# Reading a nanobody interface: an Imm33-like domain as the target

## The surface being covered

The binder covers a patch of strand and loop where aromatic rings, acidic side chains and basic side chains lie close together. The target is an Imm33-like domain-containing protein from bacteria, and the binder is a nanobody, which reaches it with three loops, CDR1, CDR2 and CDR3. Structures and outcomes alike are computed, not measured: a model predicts each interface, and changes in binding are judged from that prediction. Whether any of these designs really binds is unknown.

Target sequence: MQDQQRAVCLQVGAPNVGCNLHQKVGISRNVKEGLRPLNGLRIQPEGDTTGWYIWAGEVFFEASDFFVPLHVVHLADWAPLVIPYLGLPPGWRFLLTEHYEDVWEDRELLKQVEKDLFRSVR

Starting design: QVQLVESGGGLVQAGGSLRLSCAASGITFSDSAMAWYRQDPGKQRALVARIRIRGRTNYDDSVKGRFTISRDNAKNTVHLQMNSLKPEDTAVYYCNAEDIYSGVQYWGQGTQVTVSS

Predicted complex (target, then binder):
Amino acid sequence: MQDQQRAVCLQVGAPNVGCNLHQKVGISRNVKEGLRPLNGLRIQPEGDTTGWYIWAGEVFFEASDFFVPLHVVHLADWAPLVIPYLGLPPGWRFLLTEHYEDVWEDRELLKQVEKDLFRSVR
Amino acid sequence: QVQLVESGGGLVQAGGSLRLSCAASGITFSDSAMAWYRQDPGKQRALVARIRIRGRTNYDDSVKGRFTISRDNAKNTVHLQMNSLKPEDTAVYYCNAEDIYSGVQYWGQGTQVTVSS
């Protein structure tokens, strides 16, 4: 897993900042249902979070319970496809299916204070 | 019905340039990753360049710095600007579209590029 994270970061020219297995991501329940595409974005970590927020579909909802907390160590049970991308730093995003991969920097993520919809994960 | 129609191939001297174009119809172009592949006789098609729906590109090492892939979502076209052409660039070039949700791929009929020394 760590070798894959290094490879992705190198390929896109991003530093590999790692992802602590004992910290949390925010993840929507529809990820475990097998829905696609898988989206992820990383904001600045706060508290026990990695800063990762992961959902299935093109958009996420701003309901306070849309994202639930999940420790990184359990993420392979929900979405093994995302594991190689977790080393990307805050300000990065991915969009994945079994057949497609895109990874890009979205610097607007670095300007925003964490919104209320991410609060339930902390 | 899906159609990918390549144009712009031909014969050119080494050091010259060509611009390949591919017009797509019958697909949701904005949901498609687009690519150019090449095929040498008796070999499988090989990726030359790919452009993703948000414009991120990747290239085969042999063409980096010489070829540029671009897309125009308003016109449903993808282009390959081929500069500093070499005889080893001689091949049939194929337009490829891949739907990012289903993974279904579509192919054009190909356009010949021949680079003379």
């Amino acid at each position: 897993m760590q070798d894959q994270q290094r490879a992705v970061c190198l390929q896109v020219g991003a530093p590999n900042v790692g992802c602590n297995l004992h910290q949390k991501v925010g993840i929507s329940r529809n990820v475990k249902e097998g829905l696609r595409p898988l989206n992820g974005l990383r904001i600045q970590p706060e508290g026990d979070t990695t800063g990762w927020y992961i959902w299935a579909g093109e958009v996420f909802f701003e309901a306070s319970d849309f994202f639930v907390p999940l420790h990184v160590v359990h993420l392979a049970d929900w979405a093994p496809l995302v594991i190689p991308y977790l080393g990307l730093p805050p300000g990065w995003r991915f969009l994945l299916t079994e057949h497609y991969e895109d990874v890009w920097e979205d610097r607007e993520l670095l300007k925003q204070v964490e919104k209320d919809l991410f609060r339930s994960v902390r | 019905q899906v159609q990918l129609v390549e144009s712009g191939g031909g014969l050119v001297q080494a050091g010259g340039s060509l611009r390949l174009s591919c017009a797509a119809s019958g697909i949701t172009f904005s949901d498609s990753a687009m690519a150019w592949y090449r095929q040498d006789p008796g070999k499988q098609r090989a990726l030359v360049a790919r452009i993703r729906i948000r414009g991120r590109t990747n290239y085969d090492d042999s063409v980096k710095g010489r070829f540029t892939i671009s897309r125009d979502n308003a016109k449903n076209t993808v282009h390959l600007q081929m500069n500093s052409l070499k005889p080893e660039d001689t091949a049939v070039y194929y337009c490829n579209a891949e739907d990012i949700y289903s993974g279904v791929q579509y192919w054009g009929q190909g356009t010949q590029v021949t680079v003379s020394s």

Numbers run sequentially along each chain, so the binder's do not follow an antibody scheme. In the starting model, binder A33 (CDR1) and I100 (CDR3) rest against target Y100, and the backbone of I100 also hydrogen-bonds to target T97. In CDR2, R52 touches target Y100 and D102, R54 lies against target W104, and R56 forms a salt bridge with target E101. Binder Y101 (CDR3) covers target P37. This is the first working design.

## CDR2 and CDR3 around target H99 and Y100

Binder S102, in CDR3, only grazes target H99. A variant carries S102->T, which adds a methyl group and keeps the hydroxyl. What happens to predicted binding?

Prediction: it is unchanged, and the working design keeps S102. T102 has no steady contact with the target. Since the serine touches so little, there is probably little to lose.

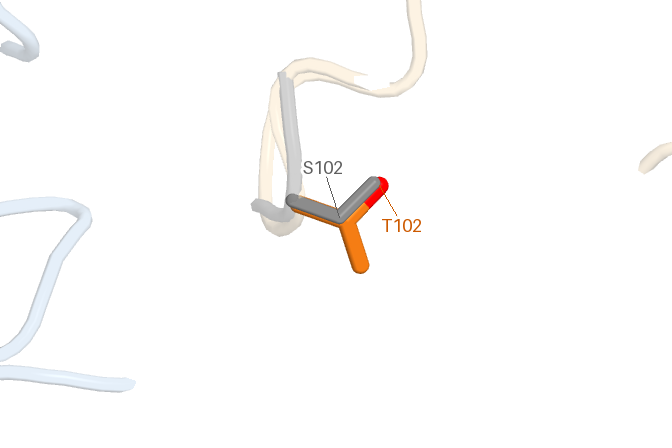
S102->T, with the old side chain gray and the new one orange; no target residue, which would be blue, is close enough to be drawn. Each close-up shows one of several predicted models, with close polar atoms joined by dashes; the description keeps to bonds found in a majority of the models.

The next variant combines R52->M/G103->H. Binder R52 (CDR2) lies against target Y100 and D102, and its side chain hydrogen-bonds to the backbone of target E101. Binder G103 (CDR3) brushes target H99. Does the pair help?

Prediction: the modelled interface deteriorates, and neither replacement is kept. The model finds no arrangement it can trust. Methionine cannot replace arginine's charge beside an acid, which may contribute, but the two replacements cannot be judged separately.

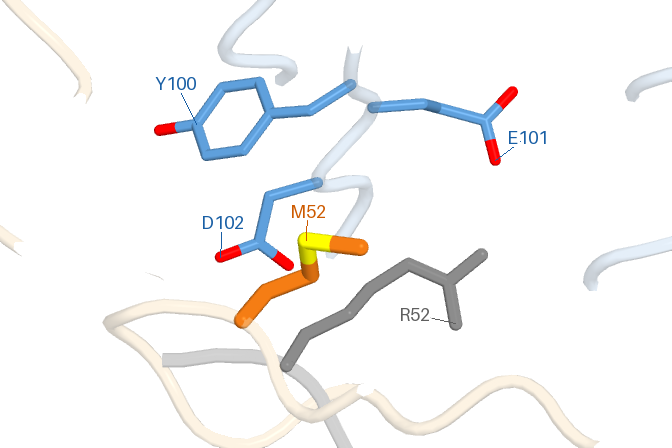
R52->M near target Y100, E101 and D102.

Another variant joins I53->V/G103->L. Binder I53 (CDR2) makes slight contact with target Y100, and G103 again sits at the edge of target H99. How does this pair fare?

Prediction: binding is reduced, and the working design stays as it is. Again the model settles on no dependable pose. Valine is only slightly smaller than isoleucine, while leucine puts a bulky side chain where glycine has none, but the contacts do not show which matters.

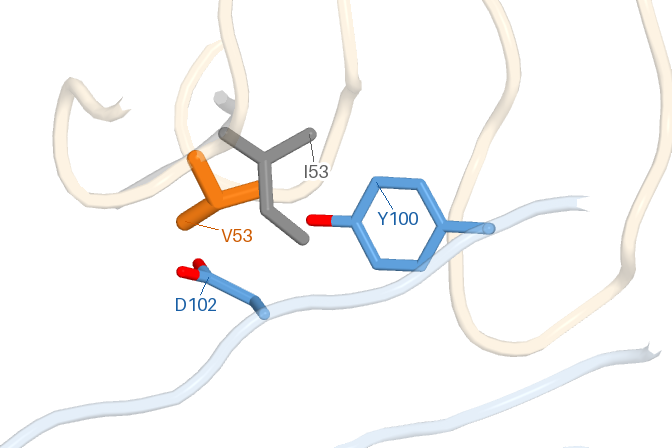
I53->V near target Y100 and D102.

## CDR1 against target Y100

Binder A33 rests its small side chain against target Y100. The replacement A33->Q offers a longer, polar one. Is it an advantage?

Prediction: the modelled interface improves, and Q33 enters the working design. Q33 still lies against target Y100, and binder I53 now does so more fully. The longer side chain probably covers more of the ring.

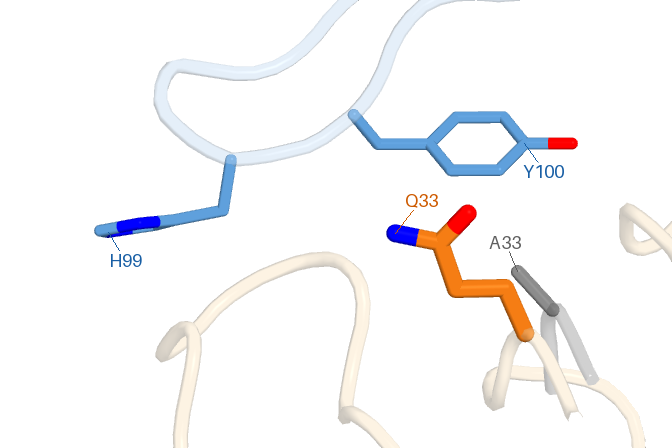
A33->Q near target H99 and Y100.

Binder Q33 now contacts target Y100. The replacement Q33->N keeps the amide group but shortens the side chain. Is the shorter version as good?

Prediction: binding is sharply reduced, so Q33 stays. No reliable pose emerges. Shorter reach may matter, yet the still smaller alanine is modelled without such trouble, so length alone is not a full explanation.

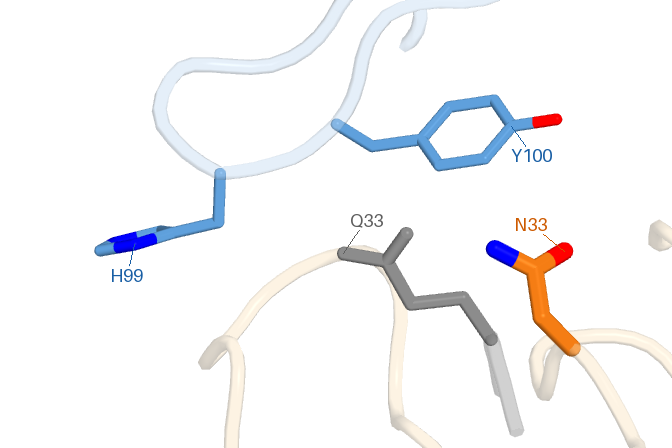
Q33->N near target H99 and Y100.

## CDR3 beside target H99

In the current working design, the backbone of binder S102 hydrogen-bonds to target H99. The variant S102->N brings a larger polar side chain. Does it matter?

Prediction: the replacement is neutral, and S102 remains. N102 merely grazes target H99, and binder Y101 loses its contact with target R36, while binder R52 gains a salt bridge with target E101. These shifts may offset one another.

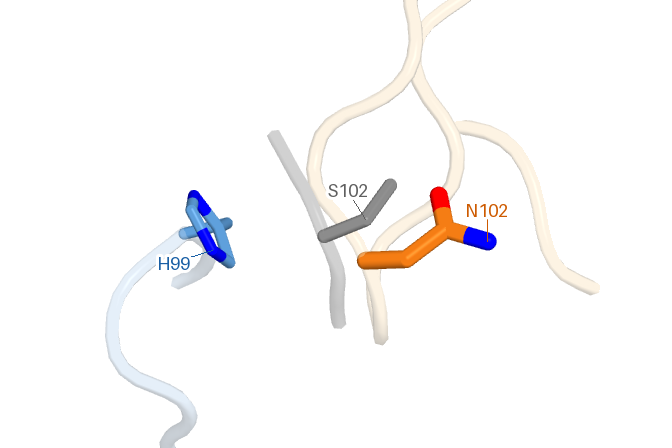
S102->N near target H99.

Next door, binder G103 has only a light touch on target H99. The replacement G103->N adds a polar side chain. What does the model make of it?

Prediction: the change is strongly deleterious, and G103 is retained. The new interface cannot be placed with confidence. A likely reason is crowding, since glycine has no side chain to accommodate.

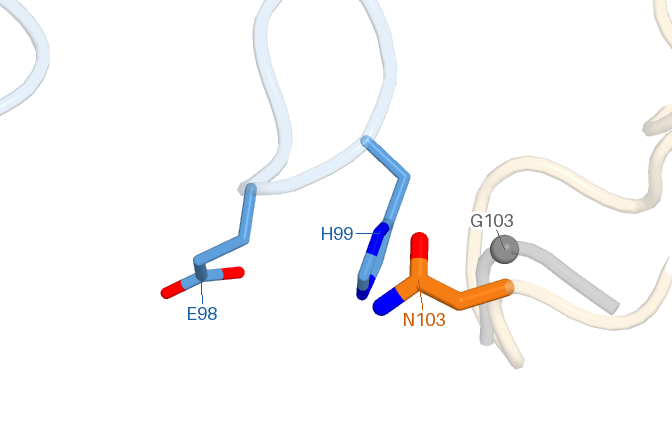
G103->N, laid onto the earlier design's pose, near target E98 and H99.

Back at binder S102, whose backbone hydrogen-bonds to target H99, the replacement S102->A removes the hydroxyl. Is that hydroxyl needed?

Prediction: apparently not, as binding is unchanged; the working design still carries S102. A102 just brushes target H99, and binder Y101 loses contact with target T97. The side chain here seems to carry little of the modelled interface.

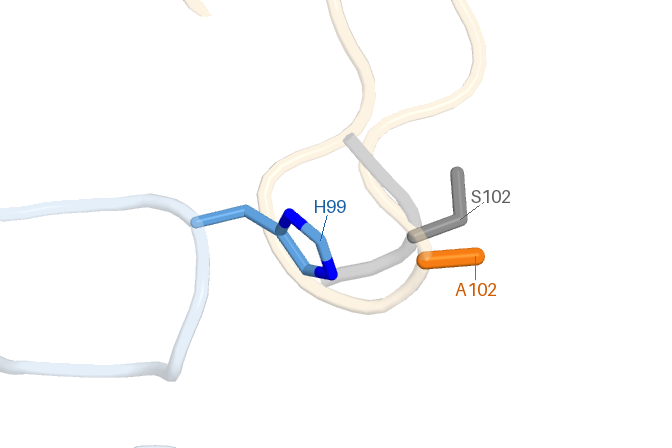
S102->A near target H99.

The variant G103->R places a long, positively charged side chain where binder G103 slightly touches target H99. Could charge find a use here?

Prediction: the modelled interface deteriorates badly, and G103 stays. No trustworthy pose results. Arginine's size is a plausible problem.

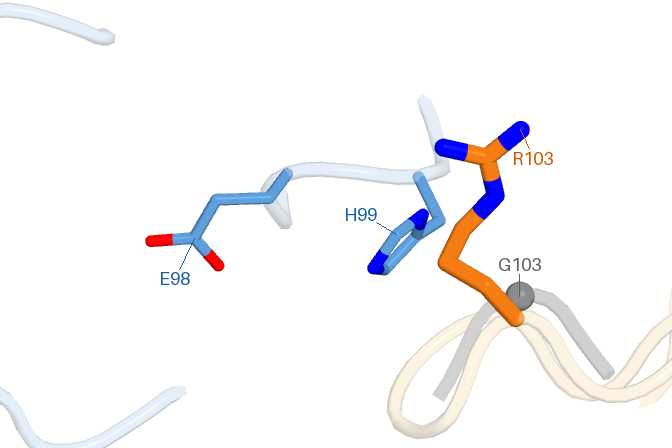
G103->R, laid onto the earlier design's pose, near target E98 and H99.

Threonine is far smaller than arginine and uncharged. With G103->T at the same lightly touching spot by target H99, does the modest size make a difference?

Prediction: no, binding is again sharply reduced, and glycine is kept. The pose is once more uncertain. Even a modest side chain may be too much here.

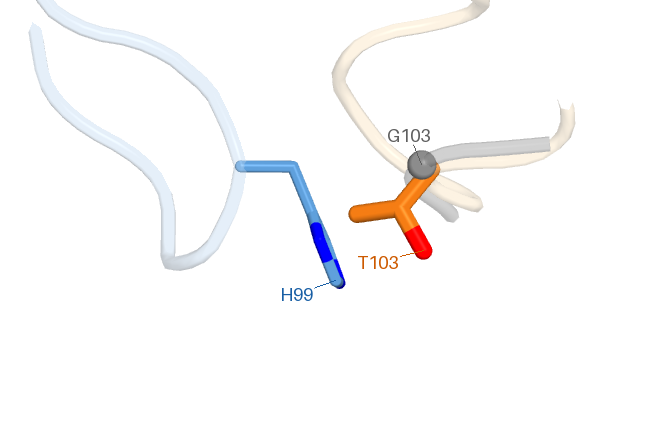
G103->T, laid onto the earlier design's pose, near target H99.

## CDR2 beside the target's acids

Binder R56 now forms salt bridges with target E101 and D102. The replacement R56->Y exchanges its positive charge for an aromatic ring. How does the variant compare?

Prediction: the replacement is strongly deleterious, so R56 stays. The model offers no firm pose. The bulky ring may fit poorly beside these acids.

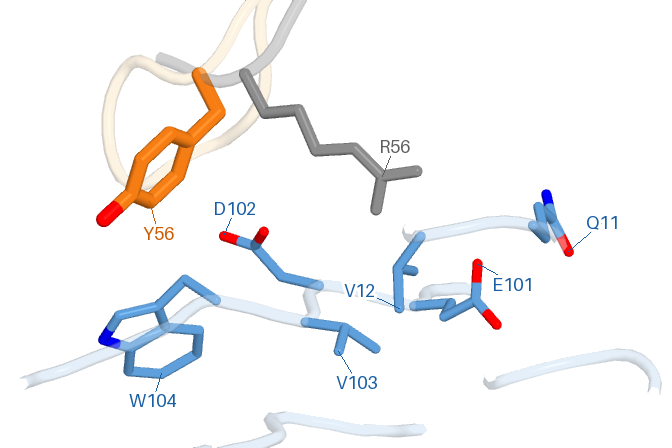
R56->Y near target Q11, V12, E101, D102, V103 and W104.

The replacement R56->G removes the side chain altogether, and with it the salt bridges to target E101 and D102. What does that cost?

Prediction: nothing clear, because binding is unchanged, and the working design keeps R56. G56 has no steady contact, and the backbone of S102 loses its hydrogen bond to target H99. Lost charge alone therefore seems unlikely to explain the tyrosine result; bulk is the better suspect.

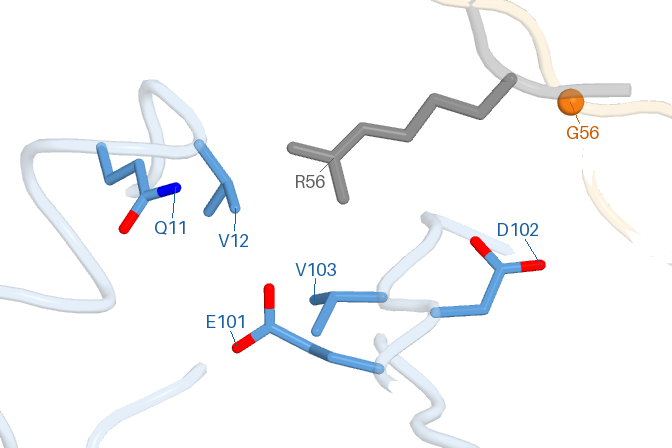
R56->G near target Q11, V12, E101, D102 and V103.

## From CDR2 across to target R36 and P37

One variant joins R52->G/Y101->I. Binder R52 lies against target Y100 and D102 and hydrogen-bonds through its side chain to the backbone of target E101. Binder Y101 covers target R36, P37 and T97. What do the two replacements do together?

Prediction: binding is improved, and both G52 and I101 enter the working design. G52 only skims target Y100, and I101 holds on to target R36 and P37 but not T97. Binder R54 gains a salt bridge with target D102, which may help, though the share of each replacement is unknown.

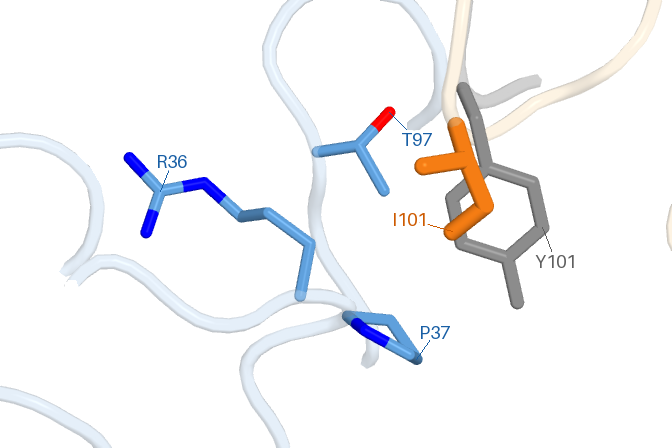
Y101->I near target R36, P37 and T97.

## CDR3 from target H99 to P37

Binder E98, early in CDR3, barely reaches target H99. The replacement E98->M trades a negative charge for a flexible, hydrophobic side chain. Is that worthwhile?

Prediction: the replacement is beneficial, and M98 joins the working design. It lies against both target H99 and Y100. Hydrophobic contact with these rings is a likely source of the gain.

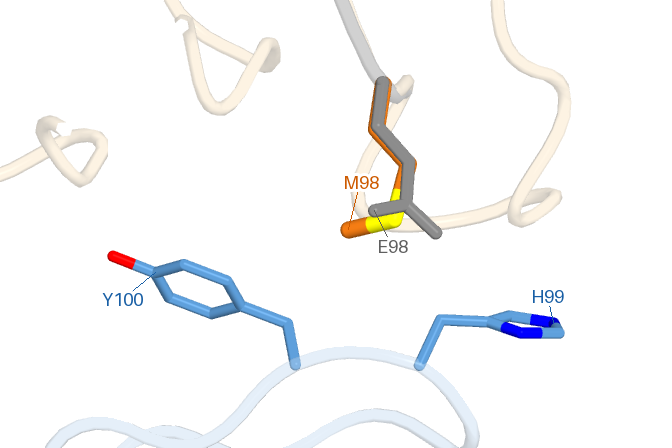
E98->M near target H99 and Y100.

Binder I101 rests on target R36 and P37. The variant I101->H substitutes a more polar ring. Does it serve as well?

Prediction: the modelled interface deteriorates, and I101 is kept. H101 touches target R36, P37, T97 and H99, but all only lightly, and M98 loses target Y100. Less hydrophobic contact probably explains the drop.

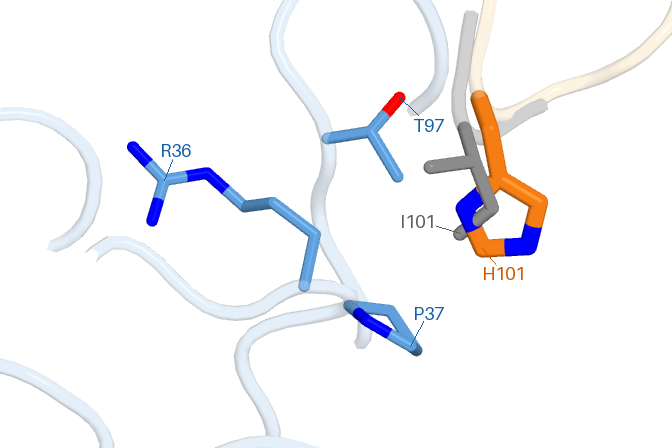
I101->H near target R36, P37 and T97.

The variant G103->H tests histidine alone where binder G103 skirts target H99. Can it earn a place?

Prediction: binding is sharply reduced, and G103 remains. Yet H103 hydrogen-bonds to target T97 and H99 and lies against H99, while binder R56 gains a salt bridge with target E101. Against that, I101 loses target R36 and the backbone of S102 loses its bond to target H99. Crowding may again outweigh the new contacts.

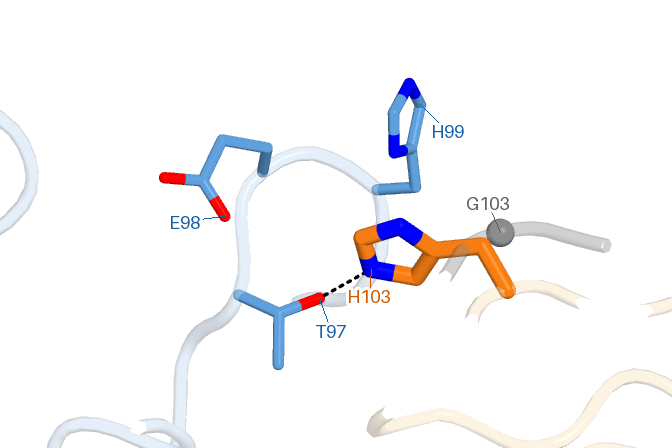
G103->H near target T97, E98 and H99.

A further variant pairs M98->R/I101->Y. Binder M98 covers target H99 and Y100; I101 covers target R36 and P37. Do a charge and a larger ring improve on them?

Prediction: binding is reduced, and M98 and I101 stay. R98 scarcely meets target H99, and I53 loses target L95, although Y101 contacts target R36, P37 and T97. Lost hydrophobic contact at position 98 may matter, but the pair cannot be separated.

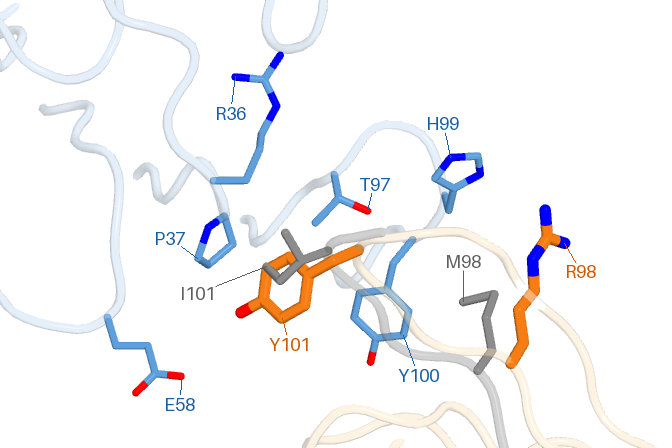
M98->R/I101->Y near target R36, P37, E58, T97, H99 and Y100.

## The best design and what this target wants from a binder

The best design carries A33->Q/R52->G/E98->M/Y101->I, and its predicted binding is greatly improved over the start.

Best design: QVQLVESGGGLVQAGGSLRLSCAASGITFSDSQMAWYRQDPGKQRALVARIGIRGRTNYDDSVKGRFTISRDNAKNTVHLQMNSLKPEDTAVYYCNAMDIISGVQYWGQGTQVTVSS

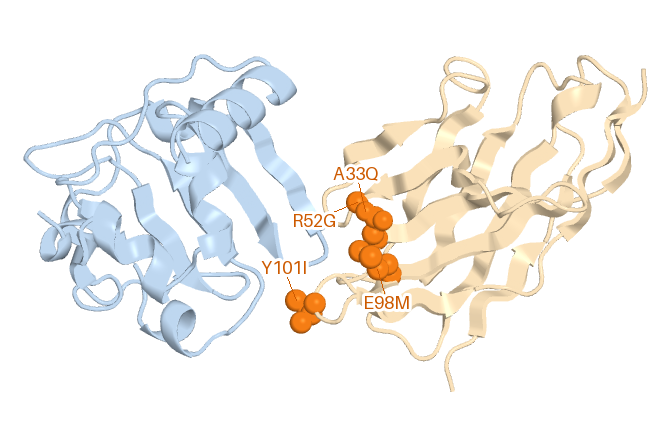
The whole complex, target pale blue and binder pale orange, with side chains that differ from the start as orange spheres.

The predictions favor a binder that surrounds target Y100. Position 33 wants glutamine, ahead of both alanine and asparagine. Position 98 suits a flexible hydrophobic side chain, and methionine there is preferred to glutamate. I53 and I100 also rest on target Y100, but I53 is varied only alongside another replacement and I100 not at all.

At position 101, isoleucine suits target R36 and P37 better than histidine does; its comparison with tyrosine always involves a second replacement. Near the target's acids, R54 pairs with D102. R56 does too, but glycine does as well there in the model, so the thing to avoid is a bulky tyrosine. Glycine at 52 is accepted together with isoleucine at 101, and its own effect stays open.

Position 102 tolerates threonine, asparagine and alanine, so it offers little to gain. Position 103 should stay glycine: asparagine, arginine, threonine and histidine are each strongly unfavorable alone, and the variant with leucine also declines. The histidine case carries the widest lesson: new contacts do not guarantee a better predicted interface.